# Designing a minibinder against a Rhizophagus DEK C-terminal domain-containing protein

The target was a DEK C-terminal domain-containing protein from Rhizophagus, possibly a single domain of it.

Target sequence: MATITELANAIDGYVENRTMSRDILIDQIKRATRQVRRKENNLHQDLVCEQRRRYDIEAERDLATT

Starting minibinder, 89 residues: SDEFINLIKKFIALLTTMAEETTDPEEKKFIMFLIKKITKRLKKIKKMKKKGKKGGKKKMITLVLKILKILLALFDGNPNYEEFIKILA

Predicted complex (target, then binder):
């Protein structure tokens, strides 16, 4: 979360007073991209694990109804 | 969290500044298109959050990543406008 906050602050510095250089802003964008990609990957893995668990529960129910 | 919503609002402010500064009319037209699409998607995401719908976080993270990619391309001077229009479609 600190990297996203740092990017938001860098954008403010660029927009409001040009107190943030283009190169620093680009670097903050690259850092935020890596952090957000990690969050996306973690969210995807959580969804895959939940789908597998749900499938297993449904399969057990189907067997139990025979 | 609200942190991603705040960041998307900052992206809109950044794009607005870039549109005001650019001397390339094609770039200006594209940035104005981006602002419009991002604003619409942010509105949809806020609606999903208000209704408590699942999937709003995923859509928000996906939107953030799309915007970050486009910003990097704009700053690097390597924009593929047709590709970016498809990404936000």
């Amino acid at each position: 979360m600190a990297t996203i906050t740092e990017l938001a602050n860098a954008i403010d510095g660029y927009v409001e007073n040009r107190t943030m250089s283009r190169d620093i802003l680009i670097d903050q964008i690259k850092r935020a991209t890596r952090q957000v990609r990690r969050k996306e990957n973690n969210l995807h893995q959580d969804l895959v694990c939940e789908q597998r668990r749900r499938y297993d529960i449904e399969a057990e129910r189907d067997l139990a109804t025979t | 969290s609200d942190e991603f919503i705040n960041l998307i609002k900052k992206f809109i402010a950044l794009l607005t500044t870039m549109a005001e500064e650019t001397t390339d009319p094609e770039e200006k037209k594209f940035i104005m298109f981006l602002i419009k699409k991002i604003t619409k998607r942010l509105k949809k995401i806020k609606k999903m959050k208000k209704k408590g719908k699942k999937g709003g976080k995923k859509k928000m993270i996906t939107l953030v990543l799309k915007i970050l990619k486009i910003l990097l391309a704009l700053f690097d001077g390597n924009p593929n406008y047709e590709e970016f229009i498809k990404i936000l479609a």

All structures and binding outcomes here came from computational prediction, and none was measured in an experiment.

## Helix 1 and neighbouring sites on helix 3

The first mutant, L14→R in binder helix 1, sharply decreased predicted affinity relative to the starting design, which served as the baseline. Leucine had rested against a hydrophobic patch formed by the target's I11, Y14, V15 and L25, whereas arginine kept only V15. A charged group is costly to bury among such residues, which probably explained the lost packing.

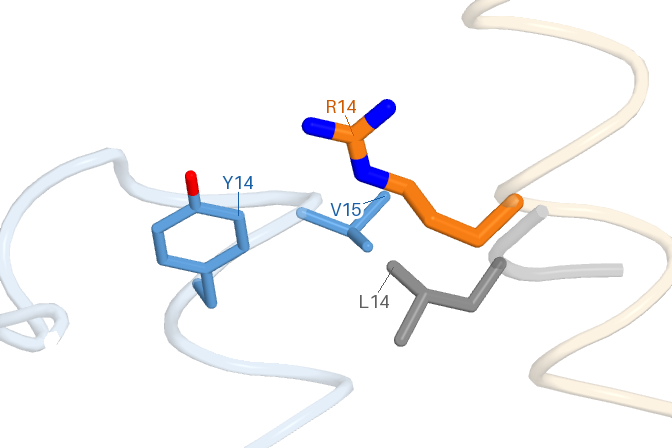
L14→R beside target Y14 and V15, with the old binder laid onto the new pose, the old side chain in gray, the new one in orange and target residues in blue. In every panel, a dashed line is a polar contact in that particular model; only those that persist from model to model count as bonds in the text.

Shortening another helix 1 leucine, L7→A, left predicted affinity about the same. The binder's leucine had touched target I4, L7 and A8, and alanine reached only I4. The extra contacts apparently contributed little, and the baseline was kept.

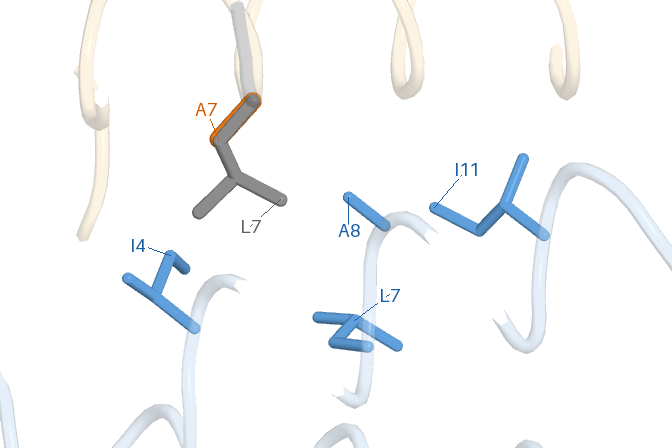
L7→A with target I4, L7, A8 and I11.

In helix 3, L68→G also made little difference to predicted affinity. Leucine had packed against target I29 and T33, which glycine hardly reached. The binder's L65 picked up a contact with T33 and may have partly compensated. The replacement was not retained.

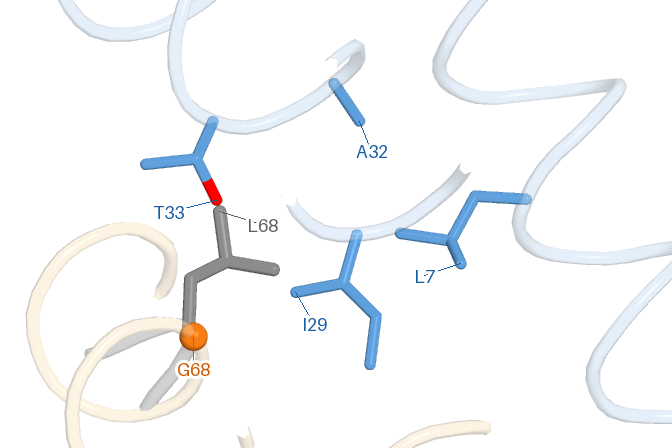
L68→G with target L7, I29, A32 and T33.

Predicted affinity was essentially unchanged by A13→K in helix 1. Alanine had only grazed target V15, while the longer lysine formed a salt bridge with target E16. Exposed ion pairs often gain little because water already solvates both charges well, and that may have applied here. Alanine stayed.

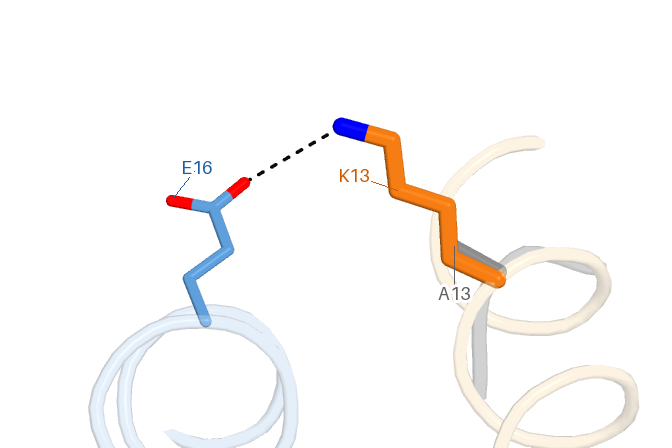
A13→K with target E16.

The triple mutant K10→N + L14→W + L72→Y caused a large decrease in predicted affinity. In the baseline, binder K10 had lain against target A8, I11 and D12, forming a salt bridge with D12. Binder L14 had filled the hydrophobic patch, and L72 in helix 3 had touched target I29 and K30. The mutant could not be placed on the target reliably, so its contacts were unknown. Losing the charge pair or crowding the interface with aromatic rings could each have contributed.

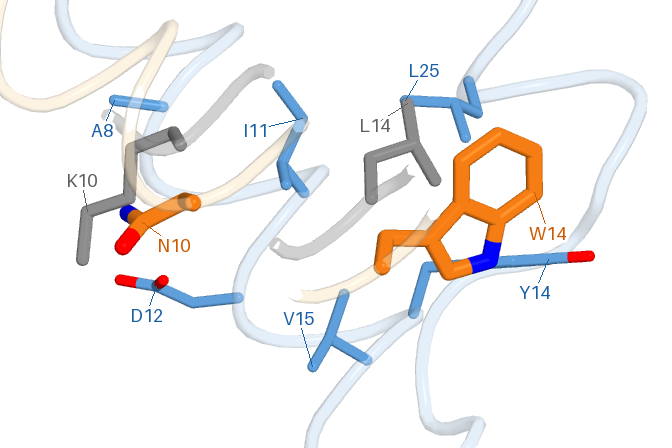
L14→W and K10→N, with the mutant laid onto the earlier design's pose, beside target A8, I11, D12, Y14, V15 and L25.

With E21→T, farther along helix 1, predicted affinity held roughly steady. Glutamate had formed a salt bridge with R18 in a target loop, and threonine scarcely reached that residue. The bridge therefore seemed dispensable, although a new contact between binder T17 and target V15 may have offset its loss. The baseline was unchanged.

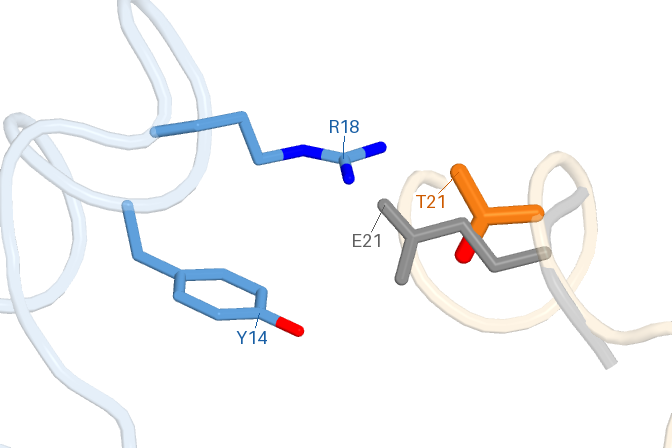
E21→T with target Y14 and R18.

## The target-facing side of helix 3

Combining K58→M + I61→N + L68→H decreased predicted affinity steeply. Methionine touched target E40 and H44 as well as L43, lysine's former partner. Asparagine lay against target V36, whereas isoleucine had met E40. Histidine kept leucine's contacts with target I29 and T33, added A32 and hydrogen-bonded to T33. These richer contacts did not explain the result. Burying polar groups at binder positions 61 and 68 may have been costly, but neither replacement was tested alone.

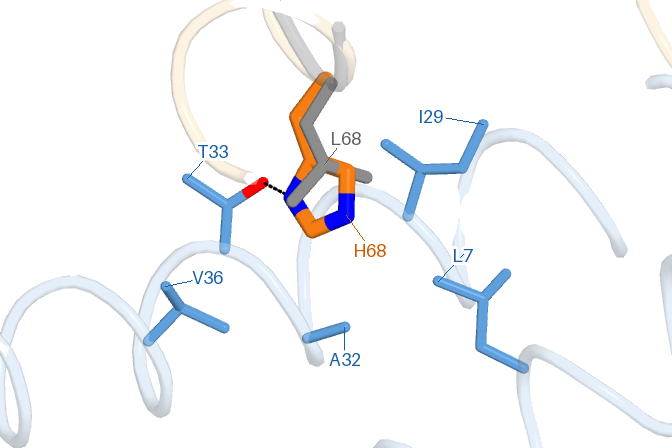
L68→H with target L7, I29, A32, T33 and V36.

The mutant S1→P + I61→L + L65→D decreased predicted affinity. Binder position 1 had no stable target contact in either form, and leucine at 61 added target K39 to the existing E40 contact. Binder L65 had packed against target V36, R37 and E40. Aspartate traded that packing for a salt bridge with R37 and brought its negative charge close to E40. Repulsion and lost nonpolar surface were plausible causes, though the combination left this uncertain.

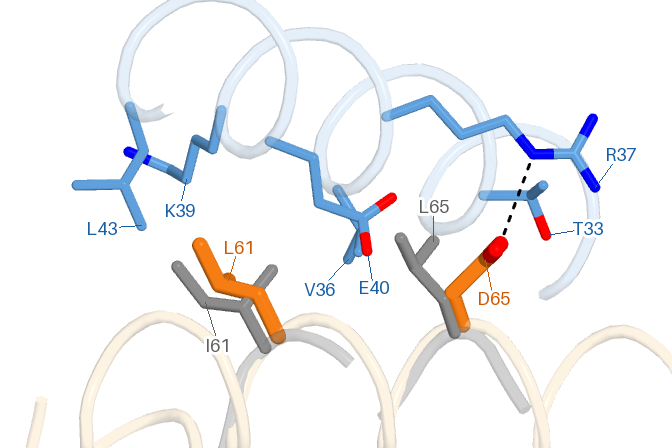
L65→D and I61→L with target T33, V36, R37, K39, E40 and L43.

A single enlargement, L71→W, produced a large decrease in predicted affinity. Leucine had only brushed target I29, while tryptophan reached target L7, I11 and I29. At the same time, binder F11 lost target L7 and I11, and binder L14 lost target L25. The indole ring appeared to gain its contacts by displacing helix 1 side chains that had fitted better.

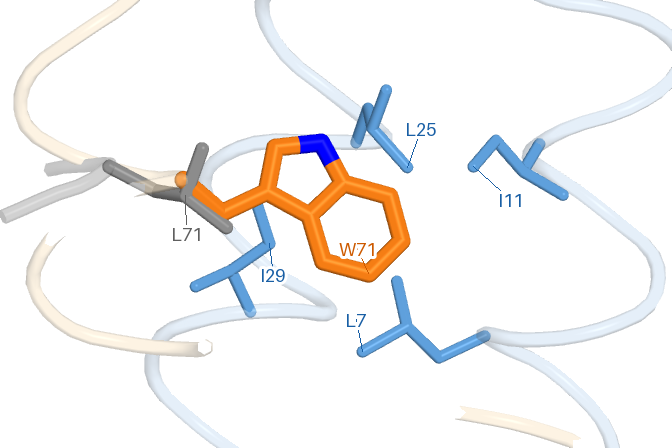
L71→W with target L7, I11, L25 and I29.

## Helix 1 and the far end of helix 3

Predicted affinity decreased with L7→F + F11→N + I61→M. Phenylalanine at binder position 7 added target I11 to leucine's contacts, and methionine at 61 spread from target E40 to V36, K39 and L43. Asparagine at 11, however, barely reached target I11, where phenylalanine had packed on both L7 and I11, and binder L14 again lost target L25. As in the L71→W mutant, weaker packing at binder positions 11 and 14 accompanied the decrease, although no single replacement could be blamed.

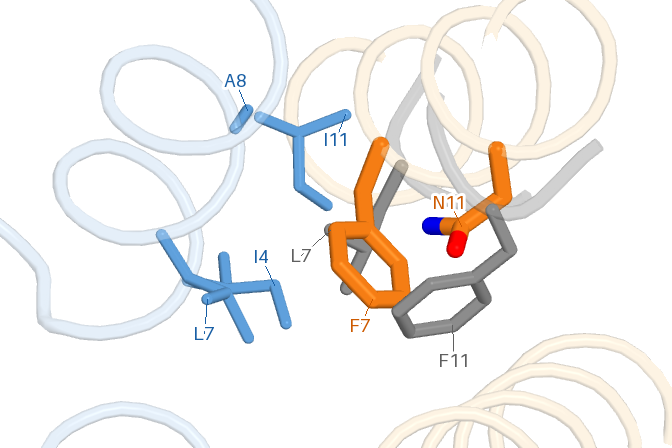
L7→F and F11→N with target I4, L7, A8 and I11.

On its own, L7→Y decreased predicted affinity. Tyrosine kept target I4 and A8 and gained a hydrogen bond to T5, but lost the contact with target L7. Other helix 1 contacts also disappeared: binder E3 with target M1, binder F4 with target I4, and binder L14 with target V15. Since alanine had been tolerated here, the likely problem was a bulky ring disturbing how the helix sat.

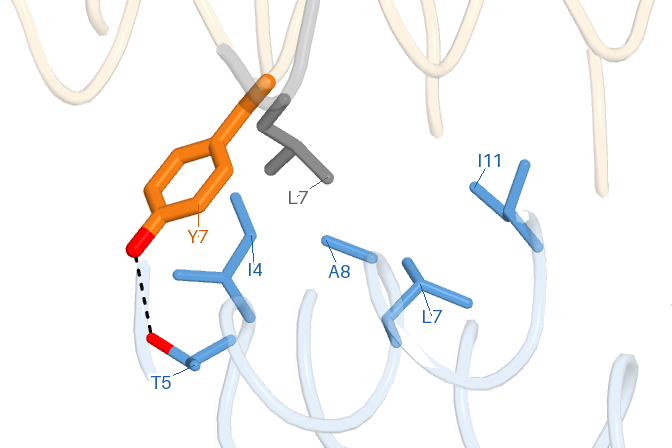
L7→Y with target I4, T5, L7, A8 and I11.

The combination S1→E + E21→Q + L72→M likewise decreased predicted affinity. Binder position 1 still had no lasting partner. Glutamine gave up the salt bridge to target R18 but lay against it and hydrogen-bonded to target Y14, while methionine added target I26 to leucine's I29 and K30. Binder L14 lost target V15. Because E21→T had removed the same bridge without penalty, that loss alone was an unlikely cause, and the contacts offered no clear answer.

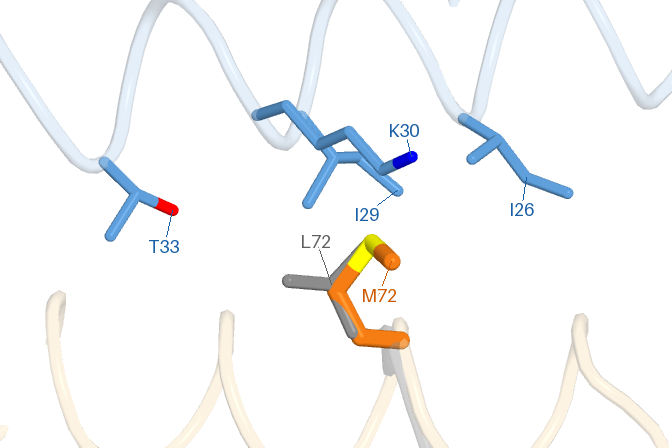
L72→M with target I26, I29, K30 and T33.

For F4→S + L7→Y + F75→I, predicted affinity again decreased. Serine abandoned the contacts that binder F4 had made with target I4, V36 and K39, and tyrosine repeated its hydrogen bond to target T5. Binder F75 had packed against target R22, L25, I26 and I29, with a backbone hydrogen bond to R22. Isoleucine lost both that bond and I29. L7→Y had already been unfavorable alone, so the cost of removing either phenylalanine could not be read from this mutant.

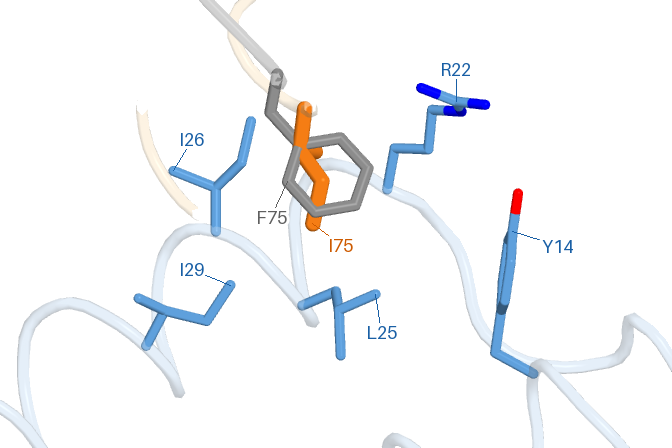
F75→I with target Y14, R22, L25, I26 and I29.

## The rim and ends of the interface

The conservative replacement I61→V in helix 3 increased predicted affinity, and this mutant became the baseline. Isoleucine had touched target E40, whereas the smaller valine lay against K39, E40 and L43. Elsewhere, binder K54 gained a salt bridge with target E50 and binder E3 a hydrogen bond to the backbone of target M1, although binder L65 lost target E40 and binder K57 came near the like charge of target K39. Removing one methyl group may have let the helix settle into a better position.

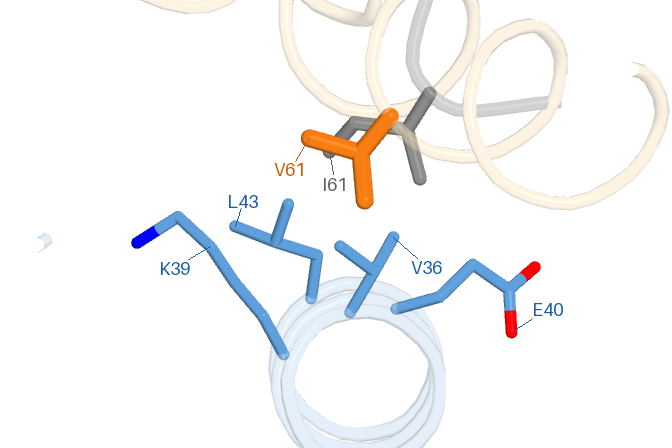
I61→V with target V36, K39, E40 and L43.

Against this new baseline, R41→K in binder helix 2 had no appreciable effect on predicted affinity. Neither side chain made a persistent target contact, and the positive charge was preserved, so little change was to be expected. Arginine was kept.

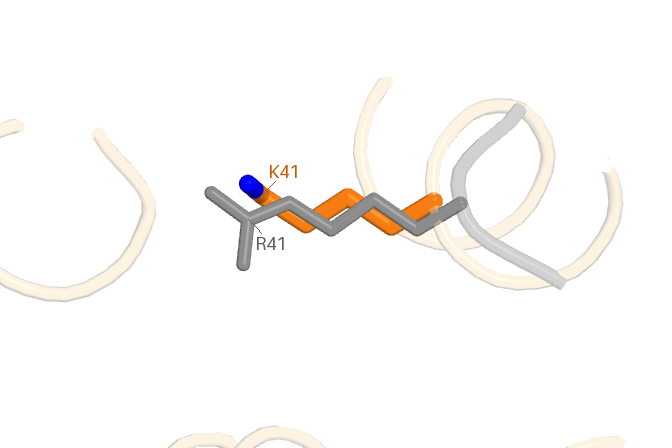
R41→K, with no target residue close enough to be drawn.

Predicted affinity stayed about level with L68→I. In the current baseline, leucine touched target I29, A32 and V36. Isoleucine kept only I29, while binder F4 and V61 picked up V36. Together with the glycine mutant, this suggested that position 68 could give up packing if other residues took over some of it. Leucine remained.

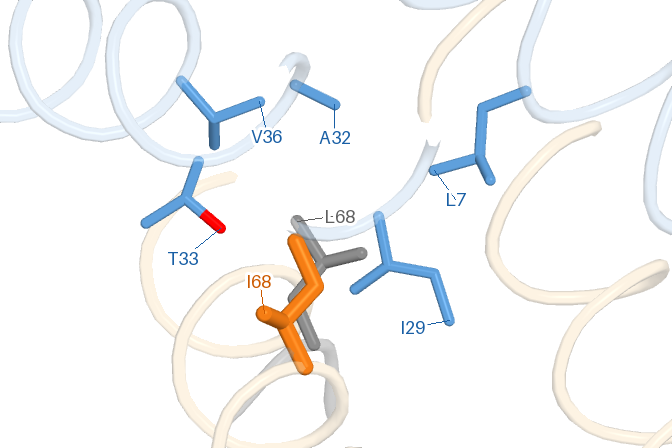
L68→I with target L7, I29, A32, T33 and V36.

Near the start of helix 1, F4→L decreased predicted affinity. Phenylalanine had packed against target I4 and K39, and leucine made only glancing contact with them. Binder K58 also lost target L43 and L47, and binder L68 lost target V36. The larger ring probably bridged the two target helices and helped hold helix 3 in place, an interpretation also compatible with the earlier serine mutant.

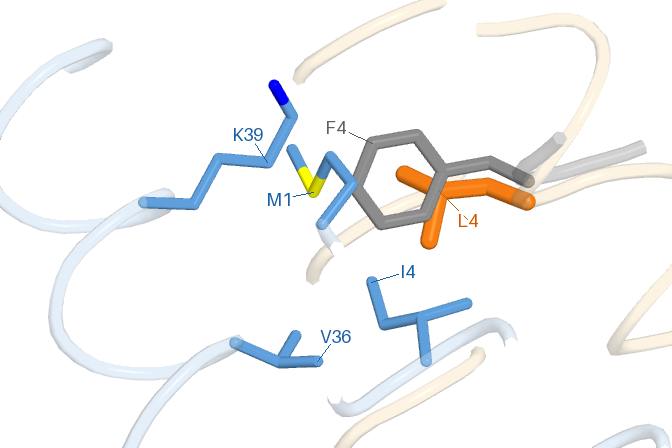
F4→L with target M1, I4, V36 and K39.

The mutant T17→D + G56→A + K58→L increased predicted affinity and became the baseline, carrying V61 with it. In helix 1, threonine had barely reached target V15 and R18, whereas aspartate packed on V15 and formed a salt bridge with R18. Position 56 had no steady target contact before or after, but alanine generally favors a helix more than glycine does. Leucine at 58 only skimmed target L43, H44 and L47, against which lysine had packed, and binder F4 lost target K39. The new charge pair, a steadier helix 3 or the removal of a charge from the lysine-rich stretch might have helped, but none was isolated.

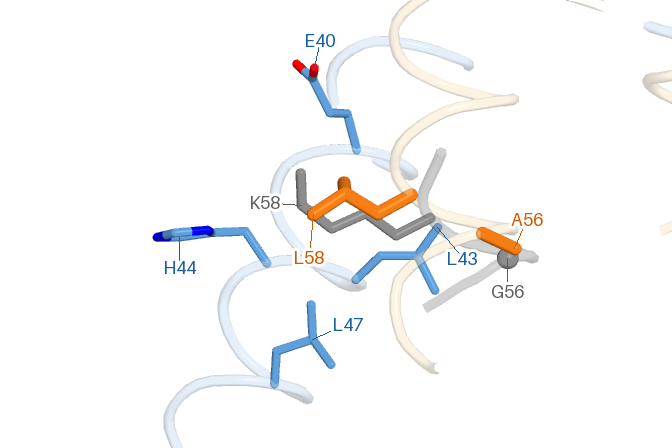
K58→L and G56→A with target E40, L43, H44 and L47.

At the far end of helix 3, F75→P greatly decreased predicted affinity and was rejected. Phenylalanine's packing against target R22, L25, I26 and I29 vanished, along with the backbone hydrogen bond to R22. Proline lacks both the aromatic ring and an amide hydrogen, so it probably removed an anchor and distorted the helix end at once.

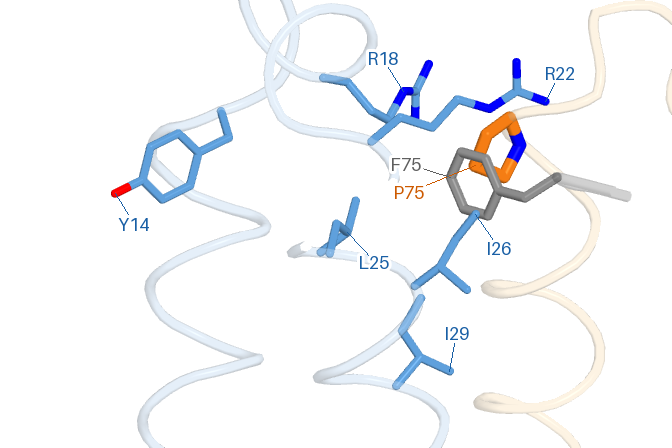
F75→P with target Y14, R18, R22, L25, I26 and I29.

## The complete interface

The best design carried T17→D + G56→A + K58→L + I61→V. Its predicted affinity was far higher than that of the starting design, and its interface was modelled with confidence.

Final sequence: SDEFINLIKKFIALLTDMAEETTDPEEKKFIMFLIKKITKRLKKIKKMKKKGKKGAKLKMVTLVLKILKILLALFDGNPNYEEFIKILA

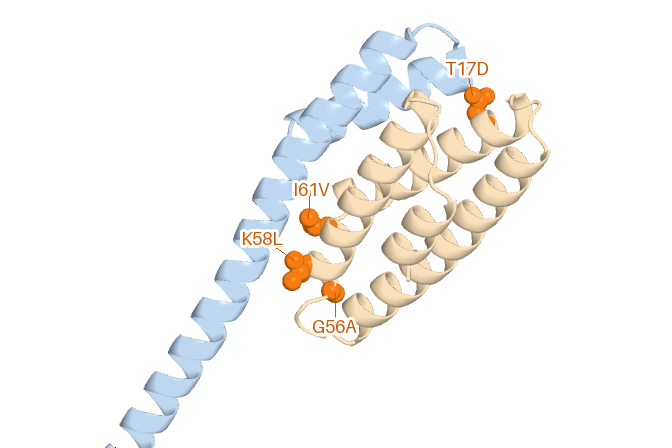
The whole final complex, with the target in pale blue, the binder in pale orange and the side chains that differ from the start as orange spheres.

The predictions favored a hydrophobic core built from binder helices 1 and 3. Its best-supported positions were leucine at 14, against target I11, Y14, V15 and L25, and phenylalanine at 75, against target R22, L25, I26 and I29. Phenylalanine was also preferred to leucine at 4, beside target I4. Binder F11, L65 and L72 extended the nonpolar surface, although they were replaced only in combinations. At 61, facing target K39, E40 and L43, the compact valine was favored over isoleucine. Position 7 tolerated alanine, and position 68 tolerated glycine or isoleucine.

At the rim, the favored design paired binder K10 with target D12, and binder D17 and E21 with target R18. Such pairs were not shown to be decisive, since adding one at position 13 or removing one at 21 left predicted affinity about the same.

The predictions argued against arginine at 14, proline at 75, and bulky rings at 7 or 71, which unsettled neighbouring side chains. More tentatively, they disfavored polar residues in place of nonpolar ones at 11, 61 and 65. Above all, they favored side chains that fitted the target's hydrophobic surface without displacing their neighbours.